# Editing an antibody interface with excinuclease ABC subunit C

The starting design was an antibody Fv set against a strand and neighbouring helices of excinuclease ABC subunit C from unclassified Candidatus Dependentiae, possibly just one domain of that protein.

Target: MLEFYVYILECKDGSYYTGQTDNIEARISMHKQGLITTCYTYTRLPVKVVHVSTFASRAEAIGAEQQIKGWSRKKKEAFIKENFDLLQKLSNAKNNAKNKLKL

Starting design: VH: QVHLVQSGSELKKPGASVKVSCKASGYSFFRHPMKWVRQAPGQGLEWMGWIRAFRGTPAYAQGFTGRFVFSLDTSVDTAFLEISSLKTEDTGIYYCATFLVSIEEFDPTRFEYKEVWGRGTLVTVSS VL: QSVLTQPPSASGTPGQSVNISCSGSSSNIGGNYVYWYQQLPGTAPKLLIYRDSKRPSGVPDRFSGSKSDTSASLAISGLRSEDEADYYCATSDEKKNRVLFGGGTKLTVL

Here is the predicted structure of the unmutated complex.
Amino acid sequence: MLEFYVYILECKDGSYYTGQTDNIEARISMHKQGLITTCYTYTRLPVKVVHVSTFASRAEAIGAEQQIKGWSRKKKEAFIKENFDLLQKLSNAKNNAKNKLKL
Amino acid sequence: QVHLVQSGSELKKPGASVKVSCKASGYSFFRHPMKWVRQAPGQGLEWMGWIRAFRGTPAYAQGFTGRFVFSLDTSVDTAFLEISSLKTEDTGIYYCATFLVSIEEFDPTRFEYKEVWGRGTLVTVSS
Amino acid sequence: QSVLTQPPSASGTPGQSVNISCSGSSSNIGGNYVYWYQQLPGTAPKLLIYRDSKRPSGVPDRFSGSKSDTSASLAISGLRSEDEADYYCATSDEKKNRVLFGGGTKLTVL
Repeated sequence: MLEFYVYILECKDGSYYTGQTDNIEARISMHKQGLITTCYTYTRLPVKVVHVSTFASRAEAIGAEQQIKGWSRKKKEAFIKENFDLLQKLSNAKNNAKNKLKL
Repeated sequence: QVHLVQSGSELKKPGASVKVSCKASGYSFFRHPMKWVRQAPGQGLEWMGWIRAFRGTPAYAQGFTGRFVFSLDTSVDTAFLEISSLKTEDTGIYYCATFLVSIEEFDPTRFEYKEVWGRGTLVTVSS
Repeated sequence: QSVLTQPPSASGTPGQSVNISCSGSSSNIGGNYVYWYQQLPGTAPKLLIYRDSKRPSGVPDRFSGSKSDTSASLAISGLRSEDEADYYCATSDEKKNRVLFGGGTKLTVL
């Protein structure tokens, strides 16, 4: 399997939802149609896709999803805009980061 | 629009090293892993592994965990394959490739998929 | 060892159909997406089929992919001389964290 995805949705209320899937079209369609009734997005439709990243393994995609979920709104916005200088500055200030920073 | 431009052919002696480059343009280098594929003369395709910028630990296929090193320079969107202690069986064409996903221009409910390959770098290892 | 098996060659005449098989196991084809590649002489591989049966933009619909159990097939209808190439299937083996290519099939158009 060469296709694993991490995505970020912007919800109606301006909040962000981070998810992982191996079928991005199907998963996004399910969110937009309200077919995932227990999901955070169900009560916050419509949603807009603001980020998609591809990964070569499920483990990498799951790890990335979990990392992004833990980010502040400012870090997520920097990541969506690919402002990596800002993302690194925000990570350094918060995590007391040194030589272990990964973008 | 999207291009992977690889460095030119290399002729080396056994025991030397080589560093193949693959410069990316026209897409988000950060969002997509770079894959490396080897093709020995007259042989099939062989997956060597991948590397990516975000959460980027290189992953190597079995058989490529020793003398083969993937690296990136994100300041110039370039991937590298370095092979040390070259052997004659390292002779072949080395490709970089990436699988791209984007939202379709005229239908934001649909996605466009493509895979882009470099032209390949011929590495010849001969006494 | 989980090698994807393809016939080493295939042939057909213009206008006819040909199928190229790819045999694997439950740990690779049986649980993962299959991809097909065309390699014209002297060129890099080109993706023909992704996710078992989907075509990227620009790939004609006379190329089609299918999967059943632990096997996959690439079908080429309306065969043309420019289809003469090597064809590779690919999939992942998620448990061994690797990507597998089939051995390749050389298609000759007579």

All structures and binding outcomes described here were computed, and none was measured. Numbering runs sequentially along each chain.

Heavy-chain CDR-H1 lay along the target's Thr54 strand and reached Glu82, while CDR-H2 covered the helix bearing Ala64 and Gln67. CDR-H3 extended to target Glu25, and the light chain met the N-terminus. Each round edited the best design so far, called the parent.

## Heavy-chain p.Phe30Val/p.Pro33Trp

Relative to the parent, predicted binding deteriorated sharply with p.Phe30Val/p.Pro33Trp. In CDR-H1, valine kept target Phe84 but lost Phe79, while tryptophan spread from target Thr54 onto Phe55 and Ala56. Heavy-chain Phe54 lost target Phe55 and Ala64, suggesting crowding, although neither edit was tested alone.

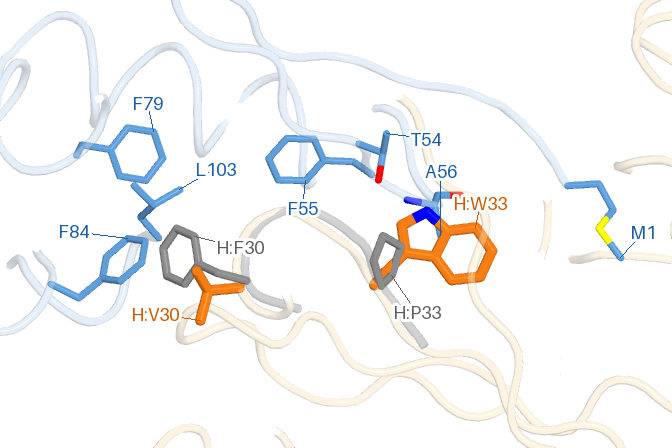
Heavy-chain p.Phe30Val/p.Pro33Trp near target Thr54, Phe55, Phe79 and Phe84, with old side chains gray, new ones orange and target residues blue. Here and below, any dashes link polar atoms that lie close in one sampled model; the text goes by what most predictions agree on, which may be fewer bonds.

## Heavy-chain p.Arg52Tyr/light-chain p.Tyr33Asn

The p.Arg52Tyr/p.Tyr33Asn mutant looked like a step backward in the prediction. Tyrosine in CDR-H2 still rested on target Phe55 but lacked arginine's hydrogen bond to the Thr54 backbone, and heavy-chain Arg31 also lost its bonds to that residue. Light-chain position 33 remained peripheral, so weaker strand recognition was the likelier cause.

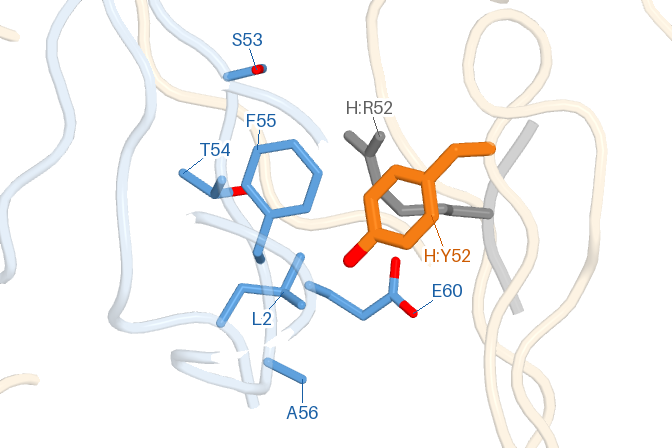
Heavy-chain p.Arg52Tyr beside target Thr54 and Phe55.

## Heavy-chain p.Arg31Tyr/p.Arg110Phe

With p.Arg31Tyr/p.Arg110Phe applied, predicted binding was greatly reduced. Heavy-chain Arg31 had bonded to target Thr54 and Ile80 and paired with Glu82, whereas Arg110 in CDR-H3 only grazed Glu25. The variant could not be placed reliably on the target, leaving no contacts from which to apportion blame.

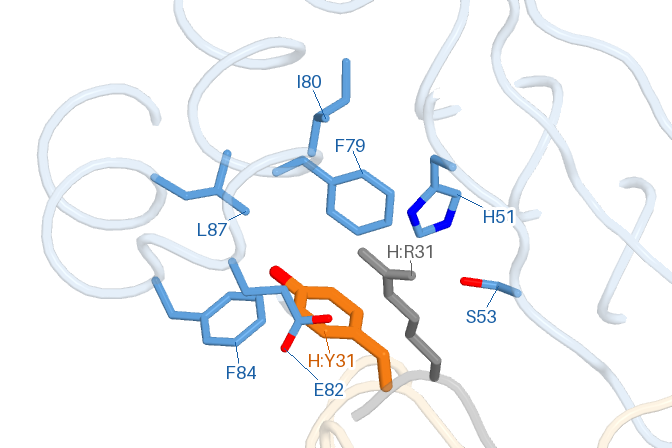
Heavy-chain p.Arg31Tyr, laid onto the parent's pose, near target His51, Ile80 and Glu82.

## Heavy-chain p.Val101Ala

For predicted binding, p.Val101Ala was neutral, and the parent stayed. The smaller CDR-H3 side chain kept target Tyr5 but released Thr54, which gained a hydrogen bond from heavy-chain His32. Valine's extra bulk appeared dispensable.

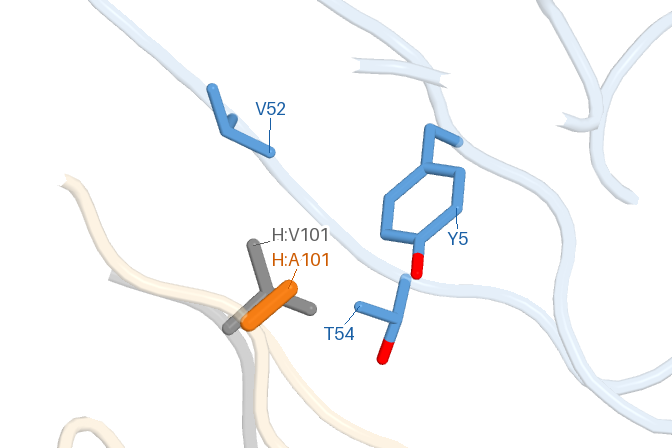
Heavy-chain p.Val101Ala near target Tyr5, Val52 and Thr54.

## Heavy-chain p.Arg31Lys/p.Phe111Val

Modelled binding persisted essentially unchanged with p.Arg31Lys/p.Phe111Val, which was not kept. Lysine preserved the salt bridge to target Glu82 and the backbone pairing with Thr54. Valine in CDR-H3 gave up target Ile24 and Ile28 and the hydrogen bond to Glu25. A new salt bridge from heavy-chain Arg55 to target Glu60 may have compensated.

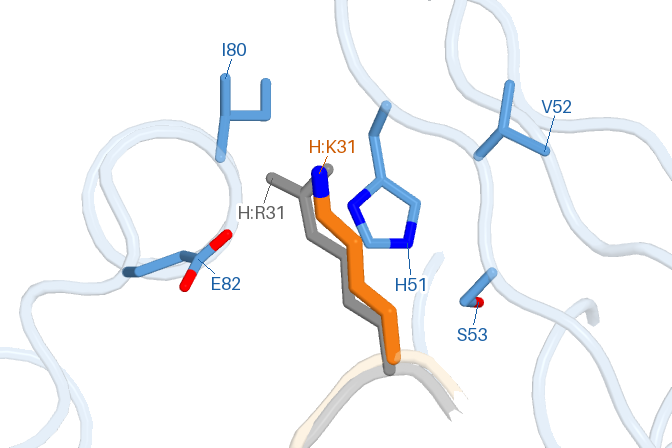
Heavy-chain p.Arg31Lys near target His51, Ser53 and Glu82.

## Heavy-chain p.Tyr113Lys/light-chain p.Tyr33Ile

The p.Tyr113Lys/p.Tyr33Ile mutant looked like an improvement in the model and became the parent. Where the CDR-H3 tyrosine had simply leaned on target Glu25, lysine formed salt bridges with both Glu3 and Glu25. Light-chain Ile33 made no lasting contact. A positive charge between two carboxylates plausibly explained the gain, though the edits were not separated.

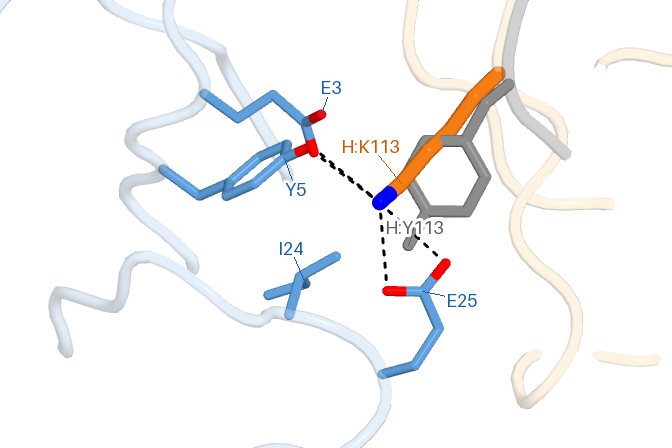
Heavy-chain p.Tyr113Lys with target Glu3, Tyr5 and Glu25.

## Light-chain p.Tyr50Trp/p.Ser92Gly

With p.Tyr50Trp/p.Ser92Gly applied, binding was presumably maintained, as computed, and the parent stayed. Framework position 50 only brushed target Glu3 with either ring. Glycine in CDR-L3 gave up serine's packing on target Leu2, while heavy-chain Phe99 gained contacts with target Tyr5 and Thr54.

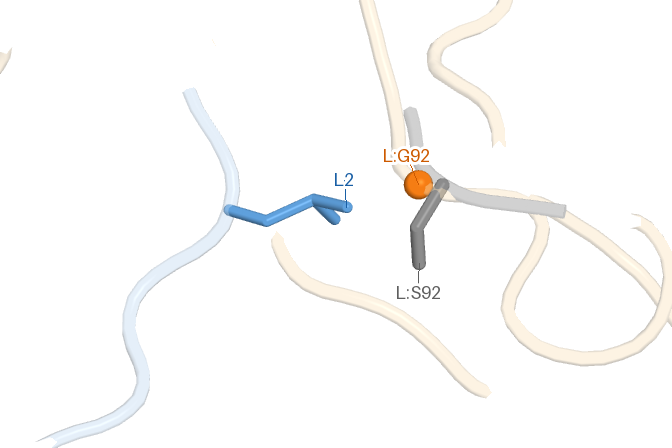
Light-chain p.Ser92Gly beside target Leu2.

## Heavy-chain p.Arg31Tyr/p.Pro108Asn

For predicted binding, p.Arg31Tyr/p.Pro108Asn was beneficial, and both edits were carried forward. Tyrosine surrendered the salt bridge to target Glu82 but kept the Thr54 backbone pairing, added packing on Phe79, Glu82 and Phe84, and bonded to the Phe79 backbone. In CDR-H3, asparagine replaced a marginal proline, packing on target Lys48 and Val49 and hydrogen bonding to Lys32 and the Val49 backbone. Either edit could have contributed. The earlier setback with heavy-chain Tyr31 thus probably reflected its partner edit or the different parent.

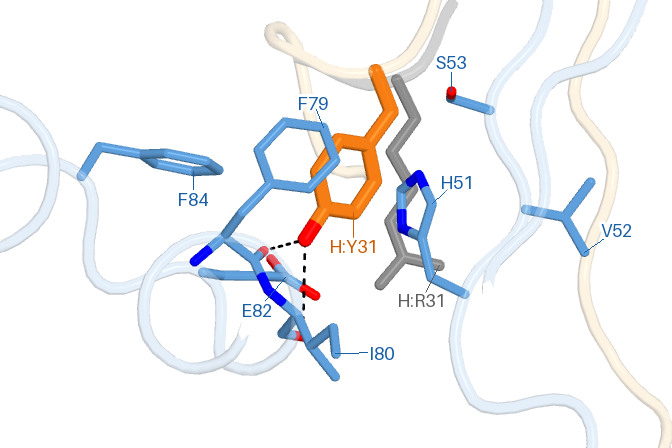
Heavy-chain p.Arg31Tyr among target His51, Ser53, Phe79, Glu82 and Phe84.

## Heavy-chain p.Ser28Gly/p.Arg55Asn

Against the new parent, computed binding deteriorated with p.Ser28Gly/p.Arg55Asn. Glycine removed the CDR-H1 hydroxyl that bonded to target Glu82. Asparagine in CDR-H2 scarcely reached the helix where arginine had packed on target Gly63 and Ala64 and bonded to Gly63 and Gln67. Either shortening could have been responsible.

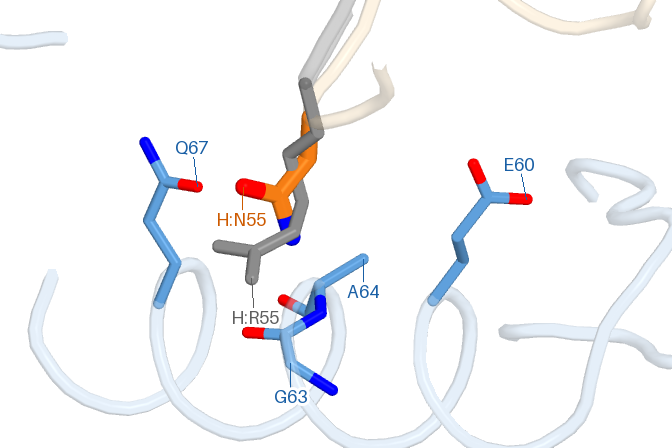
Heavy-chain p.Arg55Asn near target Glu60, Gly63, Ala64 and Gln67.

## Heavy-chain p.His32Ile/p.Phe54Leu

The p.His32Ile/p.Phe54Leu mutant looked like a long step backward in the prediction. Isoleucine could not replace histidine's hydrogen bond to target Thr54, and heavy-chain Tyr31 lost its backbone pairing there. Phenylalanine had filled a largely hydrophobic pocket of target Ala64, Gln67, Ile68, Trp71, Phe79 and Leu103; leucine touched only Phe55 and Trp71. Strand and pocket apparently suffered together.

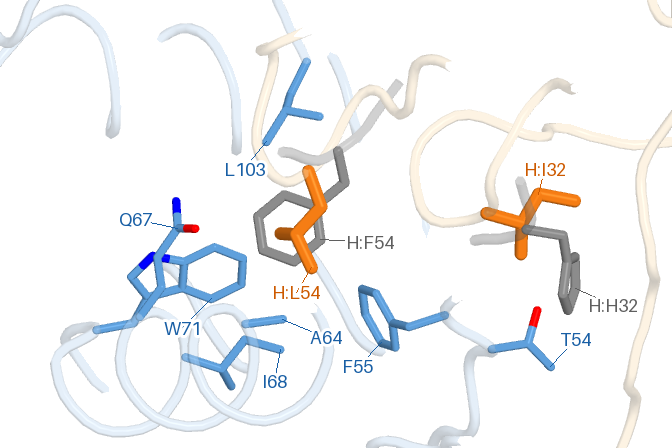
Heavy-chain p.His32Ile/p.Phe54Leu near target Thr54, Phe55, Ile68 and Trp71.

## Heavy-chain p.Ser28Lys/p.Phe99Arg

With p.Ser28Lys/p.Phe99Arg applied, predicted binding was reduced. Lysine formed a salt bridge with target Glu82, and arginine in CDR-H3 formed another with Glu3. However, phenylalanine's contacts with target Tyr5 and Thr54 disappeared, and heavy-chain Phe30 and Phe54 each lost packing. The added charge pairs seemingly did not repay these losses.

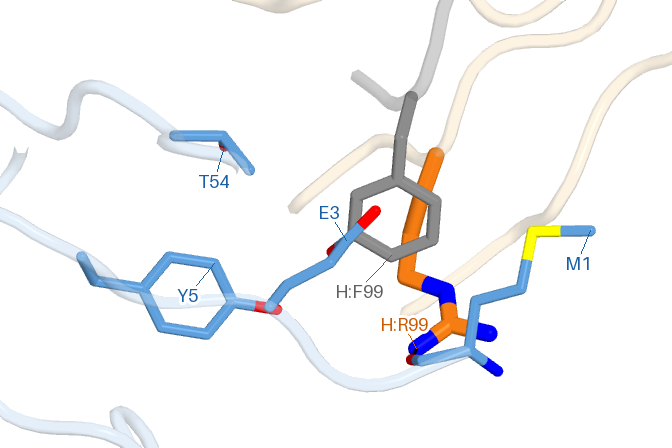
Heavy-chain p.Phe99Arg near target Met1, Glu3, Tyr5 and Thr54.

## Heavy-chain p.Phe54Tyr/p.Ala97Thr

For modelled binding, p.Phe54Tyr/p.Ala97Thr was neutral and was not retained. Tyrosine preserved the pocket contacts, touched target Phe55 and added a hydrogen bond to Gln67. Heavy-chain position 97 still only skimmed target Met1. The pocket appeared to accept either aromatic ring.

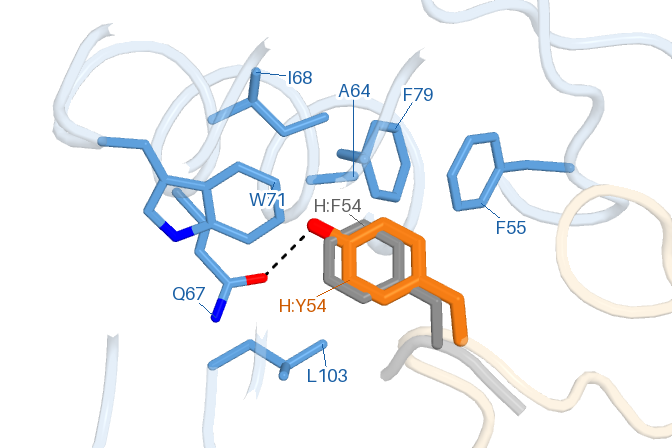
Heavy-chain p.Phe54Tyr among target Phe55, Gln67, Ile68, Trp71 and Phe79.

## Light-chain p.Ser92Gly

Predicted binding persisted about unchanged with p.Ser92Gly alone, so the parent stayed. Packing on target Leu2 again faded, suggesting that this small contact contributed little.

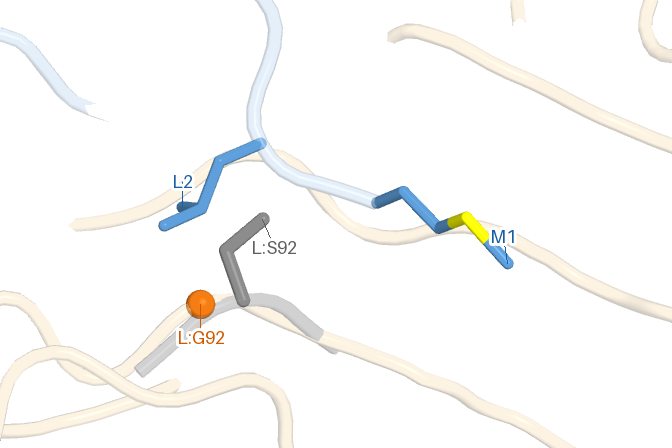
Light-chain p.Ser92Gly near target Met1 and Leu2.

## Light-chain p.Tyr35Lys

The p.Tyr35Lys mutant looked like a step backward in the model. The CDR-L1 tyrosine had packed on target Met1 and bonded to its backbone, whereas lysine merely grazed Glu3 and formed no salt bridge. Heavy-chain Glu115 and Trp117 also lost target Met1, so the ring probably helped seat the N-terminus.

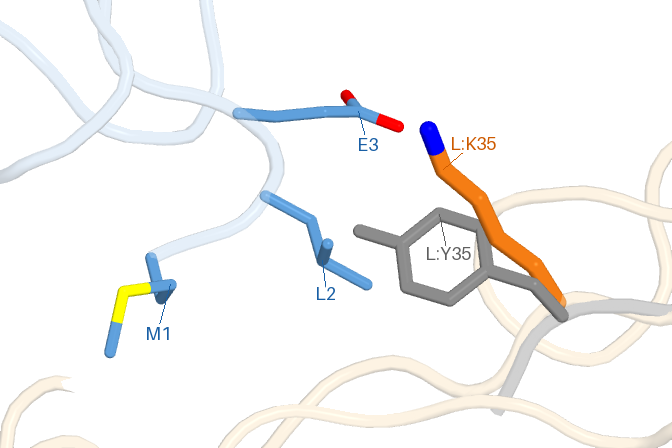
Light-chain p.Tyr35Lys near target Met1, Leu2 and Glu3.

## Heavy-chain p.Ser28Thr

With p.Ser28Thr applied, predicted binding was enhanced, and this variant became the parent. Threonine kept serine's hydrogen bond to target Glu82 and added packing on Glu82 and Phe84. Its extra methyl group probably supplied nonpolar contact without sacrificing the hydroxyl.

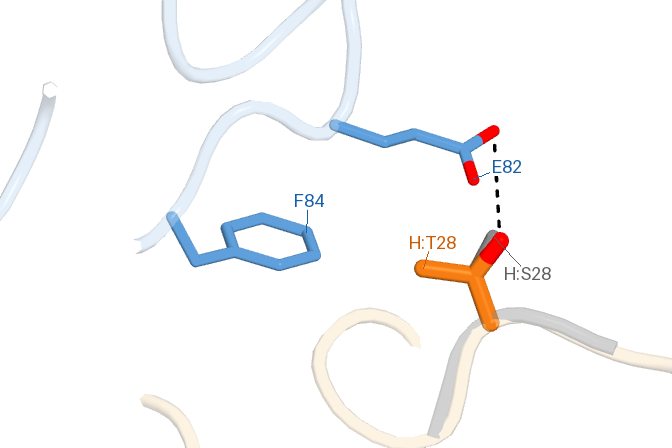
Heavy-chain p.Ser28Thr beside target Glu82 and Phe84.

## Heavy-chain p.Asn108Thr

For computed binding, p.Asn108Thr was neutral, and asparagine remained. Threonine kept the hydrogen bond to target Lys32 but lost the contacts with Lys48 and Val49, which therefore seemed dispensable.

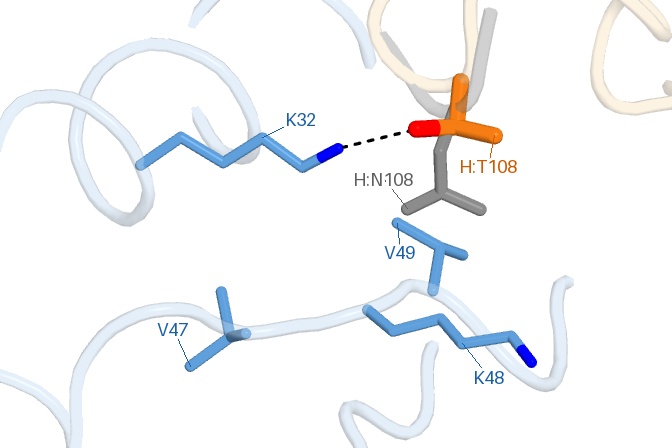
Heavy-chain p.Asn108Thr near target Lys32, Lys48 and Val49.

## The final design

The best design carried heavy-chain p.Ser28Thr/p.Arg31Tyr/p.Pro108Asn/p.Tyr113Lys and light-chain p.Tyr33Ile. Its interface was modelled with confidence, and it was predicted to bind far better than the starting design.

Final design: VH: QVHLVQSGSELKKPGASVKVSCKASGYTFFYHPMKWVRQAPGQGLEWMGWIRAFRGTPAYAQGFTGRFVFSLDTSVDTAFLEISSLKTEDTGIYYCATFLVSIEEFDNTRFEKKEVWGRGTLVTVSS VL: QSVLTQPPSASGTPGQSVNISCSGSSSNIGGNIVYWYQQLPGTAPKLLIYRDSKRPSGVPDRFSGSKSDTSASLAISGLRSEDEADYYCATSDEKKNRVLFGGGTKLTVL

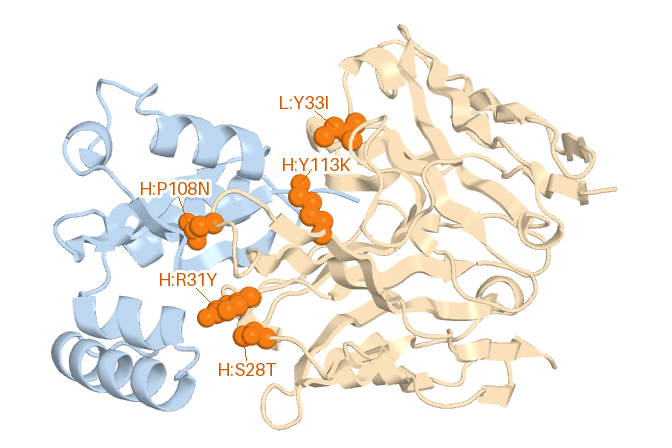
The whole final complex, with the target pale blue, the binder pale orange and side chains that differ from the start as orange spheres.

## What the target wanted from a binder

The predictions favored an aromatic ring at heavy-chain position 54, filling the pocket around target Ile68 and Trp71, and hydrogen bonds to the Thr54 strand from heavy-chain positions 31, 32 and 52. Near target Phe79, Glu82 and Phe84, they favored heavy-chain Thr28, Phe30 and Tyr31, which combined packing with polar contacts. The best design also placed heavy-chain Lys113 between target Glu3 and Glu25, long Arg55 along the helix, Phe99 against Tyr5 and a small polar residue at position 108 beside Lys32. Light-chain Tyr35 was favored against target Met1. Among these choices, only Thr28 and Tyr35 were supported by single edits.

Heavy-chain position 101 and light-chain position 92 tolerated smaller side chains. The predictions argued against adding bulk at heavy-chain position 33 or shortening side chains at 30, 54 and 55, though each was tried only in a pair. They also disfavored trading well-packed rings for positive charges merely because a target glutamate lay nearby.